The binder covers a mostly helical surface of a DUF6415 family natural product biosynthesis protein from Streptomyces, where nonpolar side chains lie alongside polar and charged ones. The binder is a nanobody of 118 residues, with binding loops CDR1, CDR2 and CDR3.

Target sequence: MRATTRRLLLADAEPPSPQDLETLTLRLRGYMMLAIPVVETAALSWPKDDVPRACALACIGEARMRLRLEPRNGTLPAGIRHAQRLARSVNALCDHYQTVGCEHR

Starting nanobody: QVQLQESGGGLVQAGGSLRLSCAASGSVFSIDAGGWYRQAPGKEREFVAAIFDFLPPGYADSVKGRFTISRDNAKNTVYLQMNSLKPEDTAVYYCAVFAASGRYALYWGQGTQVTVSS

Co-folded model of the target and the binder:
Amino acid sequence: MRATTRRLLLADAEPPSPQDLETLTLRLRGYMMLAIPVVETAALSWPKDDVPRACALACIGEARMRLRLEPRNGTLPAGIRHAQRLARSVNALCDHYQTVGCEHR
Amino acid sequence: QVQLQESGGGLVQAGGSLRLSCAASGSVFSIDAGGWYRQAPGKEREFVAAIFDFLPPGYADSVKGRFTISRDNAKNTVYLQMNSLKPEDTAVYYCAVFAASGRYALYWGQGTQVTVSS
């Protein structure tokens, strides 16, 4: 998954073809759908005043919102920007899980 | 396309154990993530466990410490080991697999019944 997010987010990344974009978008969405409940369960195991918990829950809220959205006008540039937002959410979910899922925190 | 075959369900007494299997077949190139969900009669489908290629596995609070998710990438199979089963674990268990088979998609199994008697 990190390779997929890097492909979309690197400054020098070549734009994906429409077929590649469809595949990347489905991959990001599917991963988010599976990751959100895992990160949420880990975050909620901490006290309500825990700052990393609050940050993880905010990330989840944003990720859920992005899952409900479609590209604004169906063009390739709009689709690429949407996929990039999904990729940023996937990276953030993974980073937050490393914090809230750690048994030594 | 990808087909999921769930197995290992059945009837067990409280305190017992079951191991669910979810084998992906067809033109499967890779599995990036797998998970288990369950649905009791009259209730919404709920998350049970998930396993990823670069994250630690995660569990619902109600099963943490009793259930273990694992996978065998050589067999394209995801497992759920269920120990210390309780009557409230009674449900249809669904496998979900995020896999590539020409394109990436989230695939769902047909479900396997788990019944825990008191």

All structures and outcomes here are computed by a model, and none has been measured. Numbering runs sequentially along each chain and follows no antibody scheme. Each candidate is made from the incumbent, the best design so far, and compared with it. The first incumbent is the starting nanobody, which has no reliable pose on the target.

## Candidate 1

Does replacing the binder's Leu55 with Phe and Pro56 with Leu outperform the incumbent at binding?

Prediction: No, they perform about alike. These CDR2 replacements add an aromatic ring and free the backbone from proline's constraint, but neither design settles into a dependable pose, so there are no contacts to compare. The starting nanobody stays.

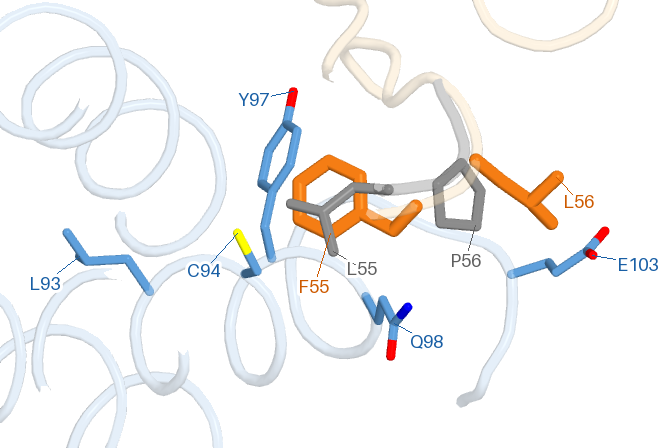
Leu55 to Phe and Pro56 to Leu near target Cys94, Tyr97 and Gln98, with the old binder laid onto the new pose, old side chains in gray, new ones in orange and target residues in blue. Only one of the repeated predictions is pictured each time, with dashes for its possible hydrogen bonds; the discussion ignores those that don't recur across predictions.

## Candidate 2

Would Phe52 to Tyr, in the binder's CDR2, tighten or loosen the grip on the target?

Prediction: Loosen it. The replacement adds only a hydroxyl to the ring. The pose is uncertain both before and after, so contacts cannot explain the decline. Phe52 is kept.

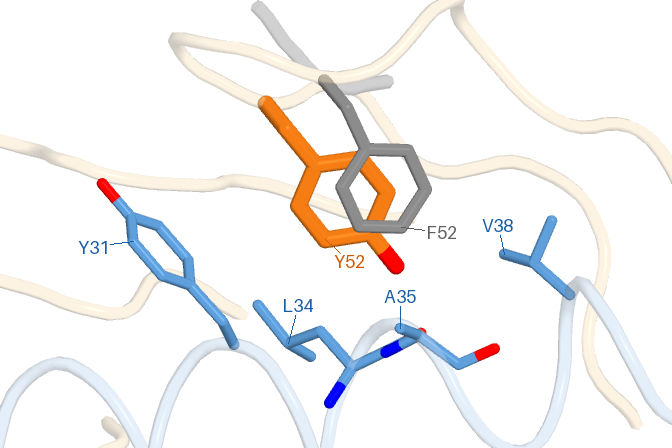
Phe52 to Tyr, with target Tyr31, Leu34, Ala35 and Val38.

## Candidate 3

After Asp32 to Gln in CDR1 and Ala100 to Tyr in CDR3, does the binder attach better?

Prediction: Yes, it attaches better. A pose now emerges, in which Gln32 grazes the target's Arg27 and Tyr31 while Tyr100 finds no lasting partner. Such sparse contacts explain little, and the gain cannot be assigned to either replacement alone. Both enter the new incumbent.

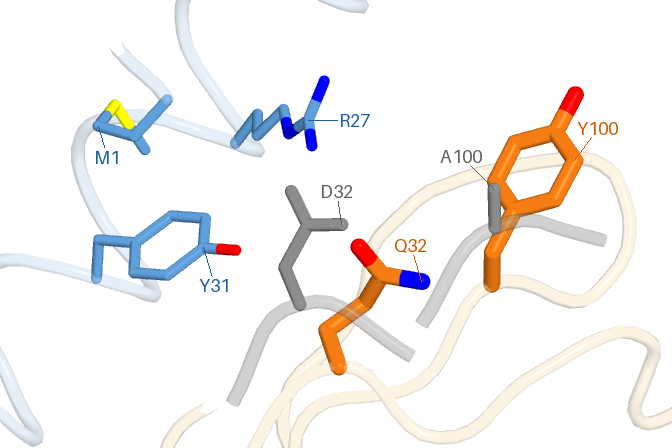
Asp32 to Gln and Ala100 to Tyr, with target Met1, Arg27 and Tyr31.

## Candidate 4

Does a binder with Gly34 to Glu in CDR1 and Phe52 to Tyr outperform the incumbent?

Prediction: No, it underperforms by a wide margin. In the incumbent, Gly34 lies just within reach of the target's Leu34, and Phe52 rests on the target's Leu34, Ala35 and Val38. The candidate loses its reliable pose. A charge and a hydroxyl probably both sit poorly against this nonpolar patch, though their shares are unknown. Neither is kept.

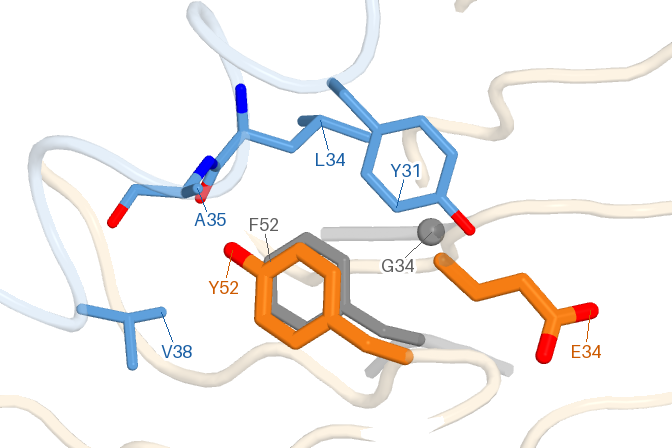
Phe52 to Tyr and Gly34 to Glu, with target Tyr31, Leu34, Ala35 and Val38.

## Candidate 5

Would Tyr104 to Asn, in the binder's CDR3, tighten or loosen the grip?

Prediction: Loosen it greatly. Tyr104 lies against the target's Thr23, Leu26 and Arg27, and with Asn the model can no longer place the binder with confidence. A small neutral amide may give up the ring's broad contact without supplying a strong attraction in return. The incumbent stands.

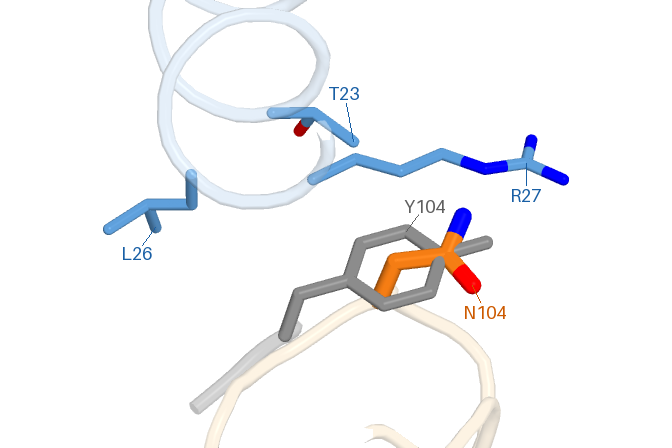
Tyr104 to Asn, with target Thr23, Leu26 and Arg27.

## Candidate 6

With Phe98 to Leu in CDR3, does the binder attach better than before?

Prediction: Yes, far better. Leu98 meets the same target residues as the ring it replaces: Arg27, Gly30 and Tyr31. Elsewhere, the binder's Phe54 gains contact with the target's Arg2. Since glycine has no side chain, position 98 faces the helix backbone closely, and a smaller, more flexible leucine may let the whole binder seat more snugly. Leu98 joins the incumbent.

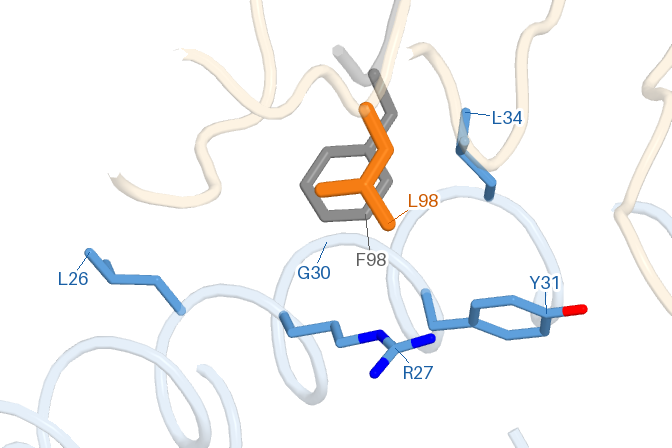
Phe98 to Leu, with target Leu26, Arg27, Gly30, Tyr31 and Leu34.

## Candidate 7

Does the variant with Tyr59 to Gly in CDR2 and Leu98 to Phe outperform the incumbent?

Prediction: No, it falls far short. Binder position 59 only brushes the target's Thr41, whether as Tyr or Gly. Phe98 still meets the target's Arg27 and Gly30 but lacks leucine's contact with Tyr31. This agrees with the preference for leucine in candidate 6, although glycine could also contribute by making CDR2 floppier. Both are dropped.

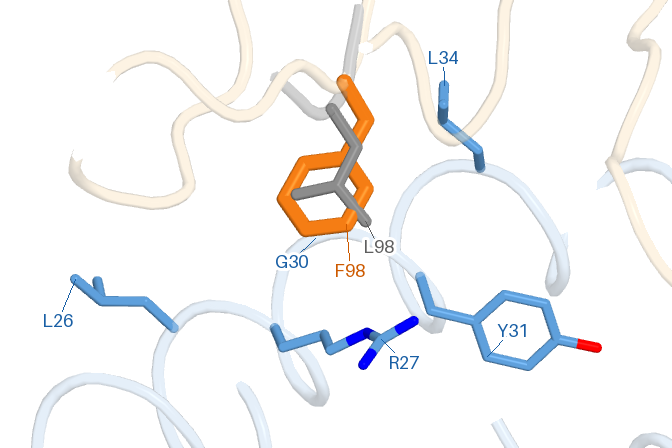
Leu98 to Phe, with target Leu26, Arg27, Gly30, Tyr31 and Leu34.

## Candidate 8

Would Leu55 to Thr, in the binder's CDR2, tighten or loosen the grip?

Prediction: Loosen it sharply. Leu55 nestles among the target's Tyr31, Cys94 and Tyr97, whereas Thr55 reaches only Tyr97. The contact between binder Phe54 and target Arg2 also disappears. Threonine seems too short and polar to span this largely nonpolar site, so Leu55 remains.

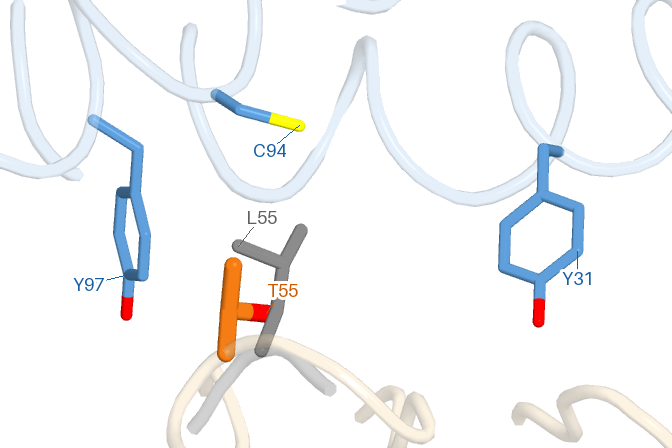
Leu55 to Thr, with target Tyr31, Cys94 and Tyr97.

## Candidate 9

After Gln32 to Ala and Tyr104 to Phe, does the binder attach better?

Prediction: No, about as before. In this incumbent, Gln32 hydrogen-bonds to the target's Arg27. Ala32 instead leans on the target's Tyr31 and makes a backbone hydrogen bond with it. Phe104 keeps tyrosine's contacts with target Thr23 and Arg27 and adds Leu26. The tyrosine hydroxyl looks dispensable, though opposing effects could be cancelling. The incumbent is unchanged.

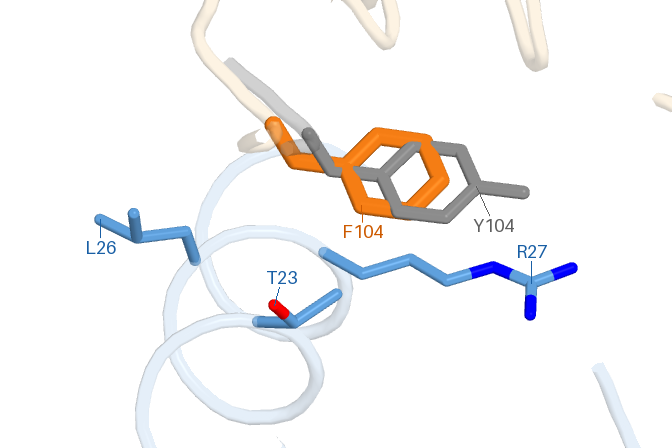
Tyr104 to Phe, with target Thr23, Leu26 and Arg27.

## Candidate 10

Does a binder carrying Gly34 to Phe and Phe52 to Ile outperform the incumbent?

Prediction: No, it underperforms. Despite its bulk, the binder's Phe34 makes only the same glancing contact with the target's Leu34 that glycine does. Ile52 retains target Tyr31, Leu34 and Ala35 but misses Val38. Shorter reach at position 52 is a plausible cause, though the two replacements are not separated. Neither is adopted.

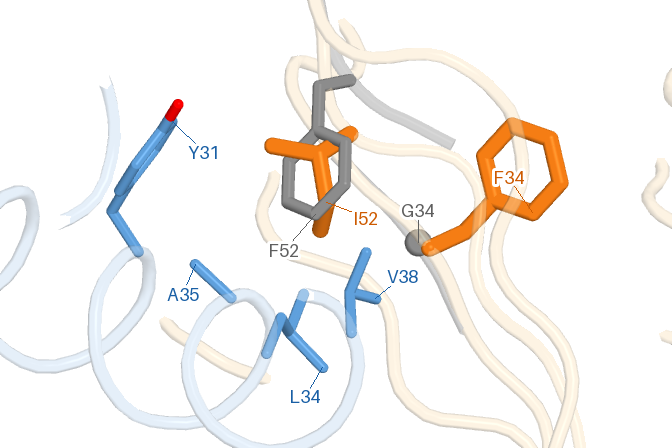
Phe52 to Ile and Gly34 to Phe, with target Tyr31, Leu34, Ala35 and Val38.

## Candidate 11

Would Arg103 to Thr and Ala105 to Gly, both in CDR3, tighten or loosen the grip?

Prediction: Tighten it. Arg103 skims the target's Glu22 and Leu26, and Thr103 skims only Leu26. Position 105 has no stable contact in either form. The larger changes lie elsewhere: binder Ala33 and Asp53 come to rest on target Tyr31, while Phe54 leaves target Arg2. The pair may therefore act indirectly, by reshaping the loop and shifting the binder. Both pass into the incumbent.

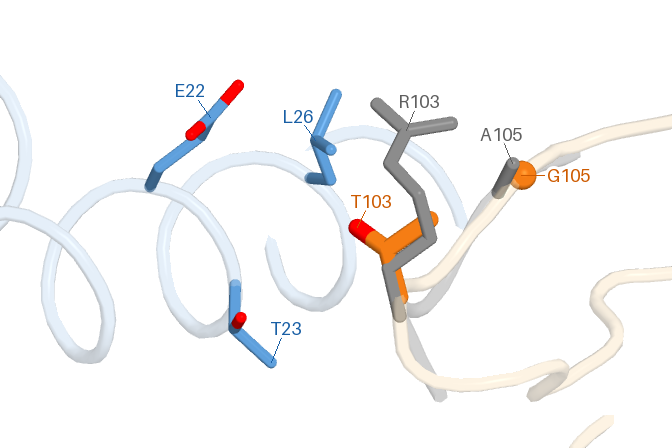
Arg103 to Thr and Ala105 to Gly, with target Glu22, Thr23 and Leu26.

## Candidate 12

With Asp53 to Met in CDR2 and Leu106 to Tyr in CDR3, does the binder attach better?

Prediction: No, it attaches less well. Asp53 forms a salt bridge with the target's Arg27 and both hydrogen-bonds to and lies against Tyr31; Met53 holds on to nothing. Tyr106 adds target Gly30 to leucine's partners, Met33 and Leu34. Binder Tyr104 gains a hydrogen bond to Arg27, but Ala33 and Phe54 lose Tyr31, and Phe54 also loses target Met1. Losing the aspartate is a likely cause, although Tyr106 may share in it. Both are set aside.

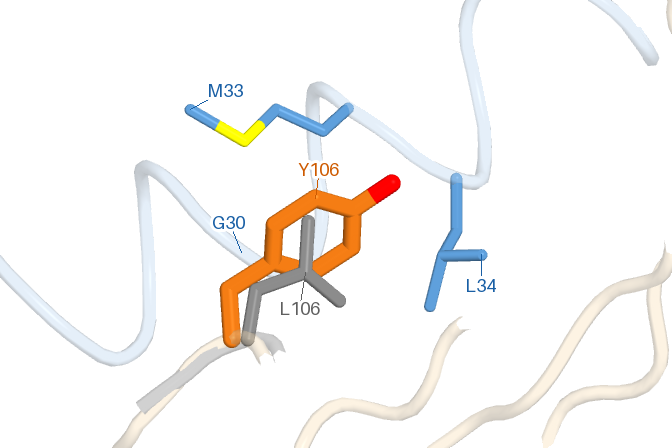
Leu106 to Tyr, with target Gly30, Met33 and Leu34.

## Candidate 13

Does the Asp53 to Trp variant outperform the incumbent at binding?

Prediction: No, it underperforms. The large ring only grazes the target's Arg27 and Tyr31, giving up aspartate's salt bridge and hydrogen bond. Binder Tyr104 again picks up a hydrogen bond to Arg27, evidently without making up the loss. This lone replacement suggests that a small, charged hydrogen-bond acceptor suits the site better than bulk. Asp53 stays.

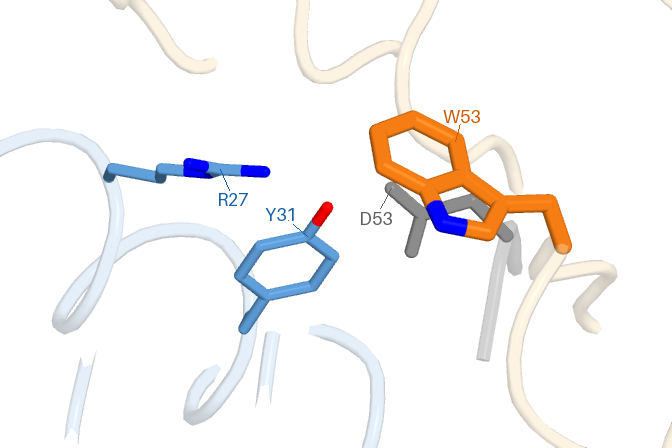
Asp53 to Trp, with target Arg27 and Tyr31.

## Candidate 14

Would Asp53 to Arg together with Thr103 to Phe tighten or loosen the binder's grip?

Prediction: Loosen it severely. Arg53 trades all of aspartate's interactions for a faint touch on the target's Tyr31, and Phe103 loses threonine's slight contact with target Leu26. A positive charge near the target's Arg27 is probably repelled, but Phe103 may add to the damage. The incumbent holds.

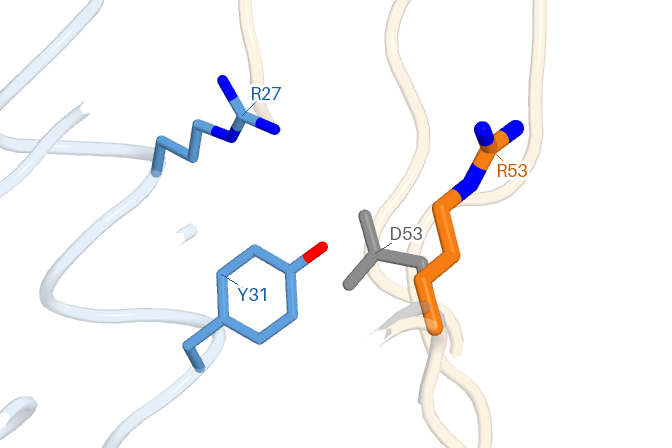
Asp53 to Arg, with target Arg27 and Tyr31.

## Candidate 15

After Pro56 to Leu in CDR2, does the binder attach better than before?

Prediction: No, about as before. Pro56 sits against the target's Tyr97, while Leu56 makes a backbone hydrogen bond with it. Meanwhile, the salt bridge from binder Asp53 to target Arg27 is lost. The gain and loss may roughly balance, and the incumbent keeps its proline.

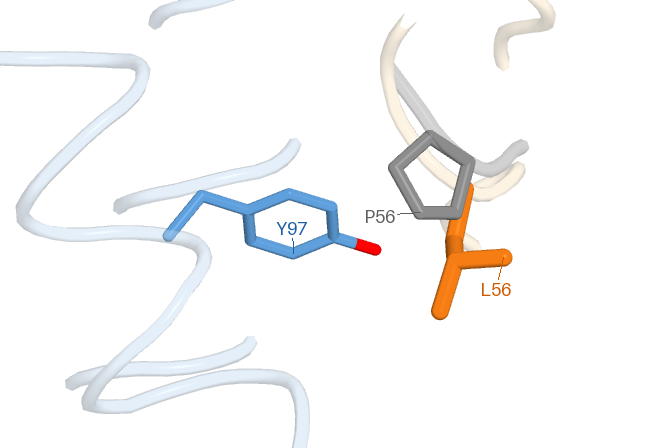
Pro56 to Leu, with target Tyr97.

## Candidate 16

Does the variant combining Pro56 to Leu with Tyr104 to Asp outperform the incumbent?

Prediction: Yes, it outperforms. Leu56 again exchanges proline's packing for a backbone hydrogen bond with the target's Tyr97. Asp104 gives up tyrosine's contact with target Leu26, keeps Thr23 and Arg27, and forms a salt bridge with Arg27. Binder Asp53 loses its own bridge to that arginine and gains a hydrogen bond to the backbone of target Met1. Binder Phe54 moves from target Met1 and Tyr31 to Arg2, and framework Tyr37 meets target Leu34.

Since Leu56 alone changes little, Asp104 appears to make the difference, at least alongside Leu56. Its charge could explain why it fares better than the similarly sized Asn does in the earlier design of candidate 5. Both replacements are kept.

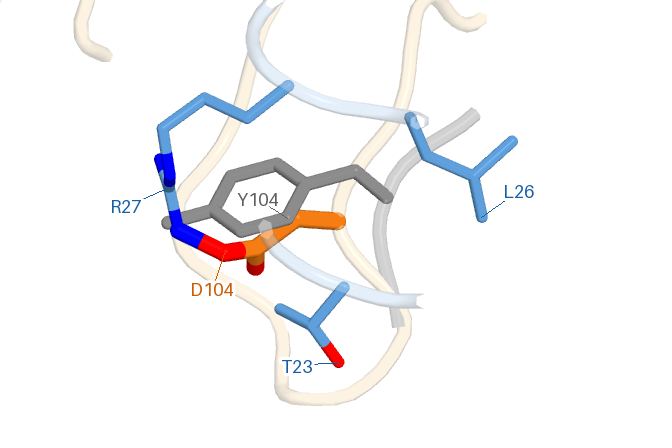
Tyr104 to Asp, with target Thr23, Leu26 and Arg27.

## The final design

Candidate 16 is the best design overall, with a confidently modelled interface and far better predicted binding than the start. It carries Asp32 to Gln, Pro56 to Leu, Phe98 to Leu, Ala100 to Tyr, Arg103 to Thr, Tyr104 to Asp and Ala105 to Gly.

Final nanobody: QVQLQESGGGLVQAGGSLRLSCAASGSVFSIQAGGWYRQAPGKEREFVAAIFDFLLPGYADSVKGRFTISRDNAKNTVYLQMNSLKPEDTAVYYCAVLAYSGTDGLYWGQGTQVTVSS

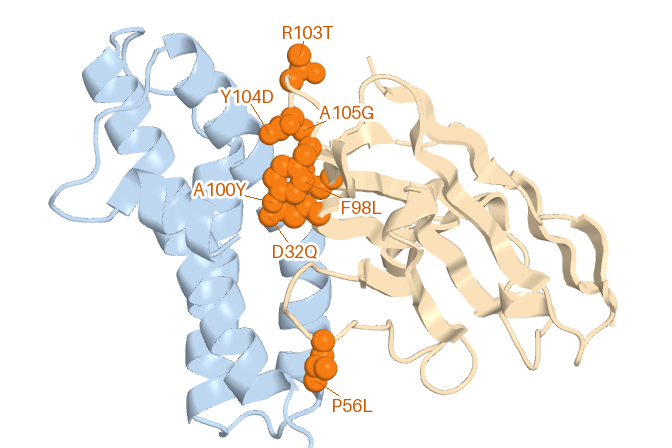
The whole final complex, with the target in pale blue, the binder in pale orange and side chains that differ from the start as orange spheres.

## What this target wants

The predictions favor nonpolar side chains of fitting size along the target's helices: binder Leu98 against Arg27, Gly30 and Tyr31, Phe52 across Tyr31, Leu34, Ala35 and Val38, and Leu55 against Cys94 and Tyr97. Around them, binder Phe47, Phe54 and Leu106 extend the packing, Gln32 and Ala33 cover target Tyr31, and positions 56 and 57 make backbone hydrogen bonds with target Tyr97.

They also favor two binder aspartates: Asp53, hydrogen-bonded to target Tyr31 and the Met1 backbone, and Asp104, paired with target Arg27. An aromatic ring is a workable alternative at position 104.

The single replacements predicted to weaken binding, and so best avoided, are Tyr at 52, Trp at 53, Thr at 55 and Asn at 104, while Phe at 98 trails well behind Leu. Glu or Phe at 34, Ile at 52 and Met or Arg at 53 are also suspect, though each appears only alongside another change.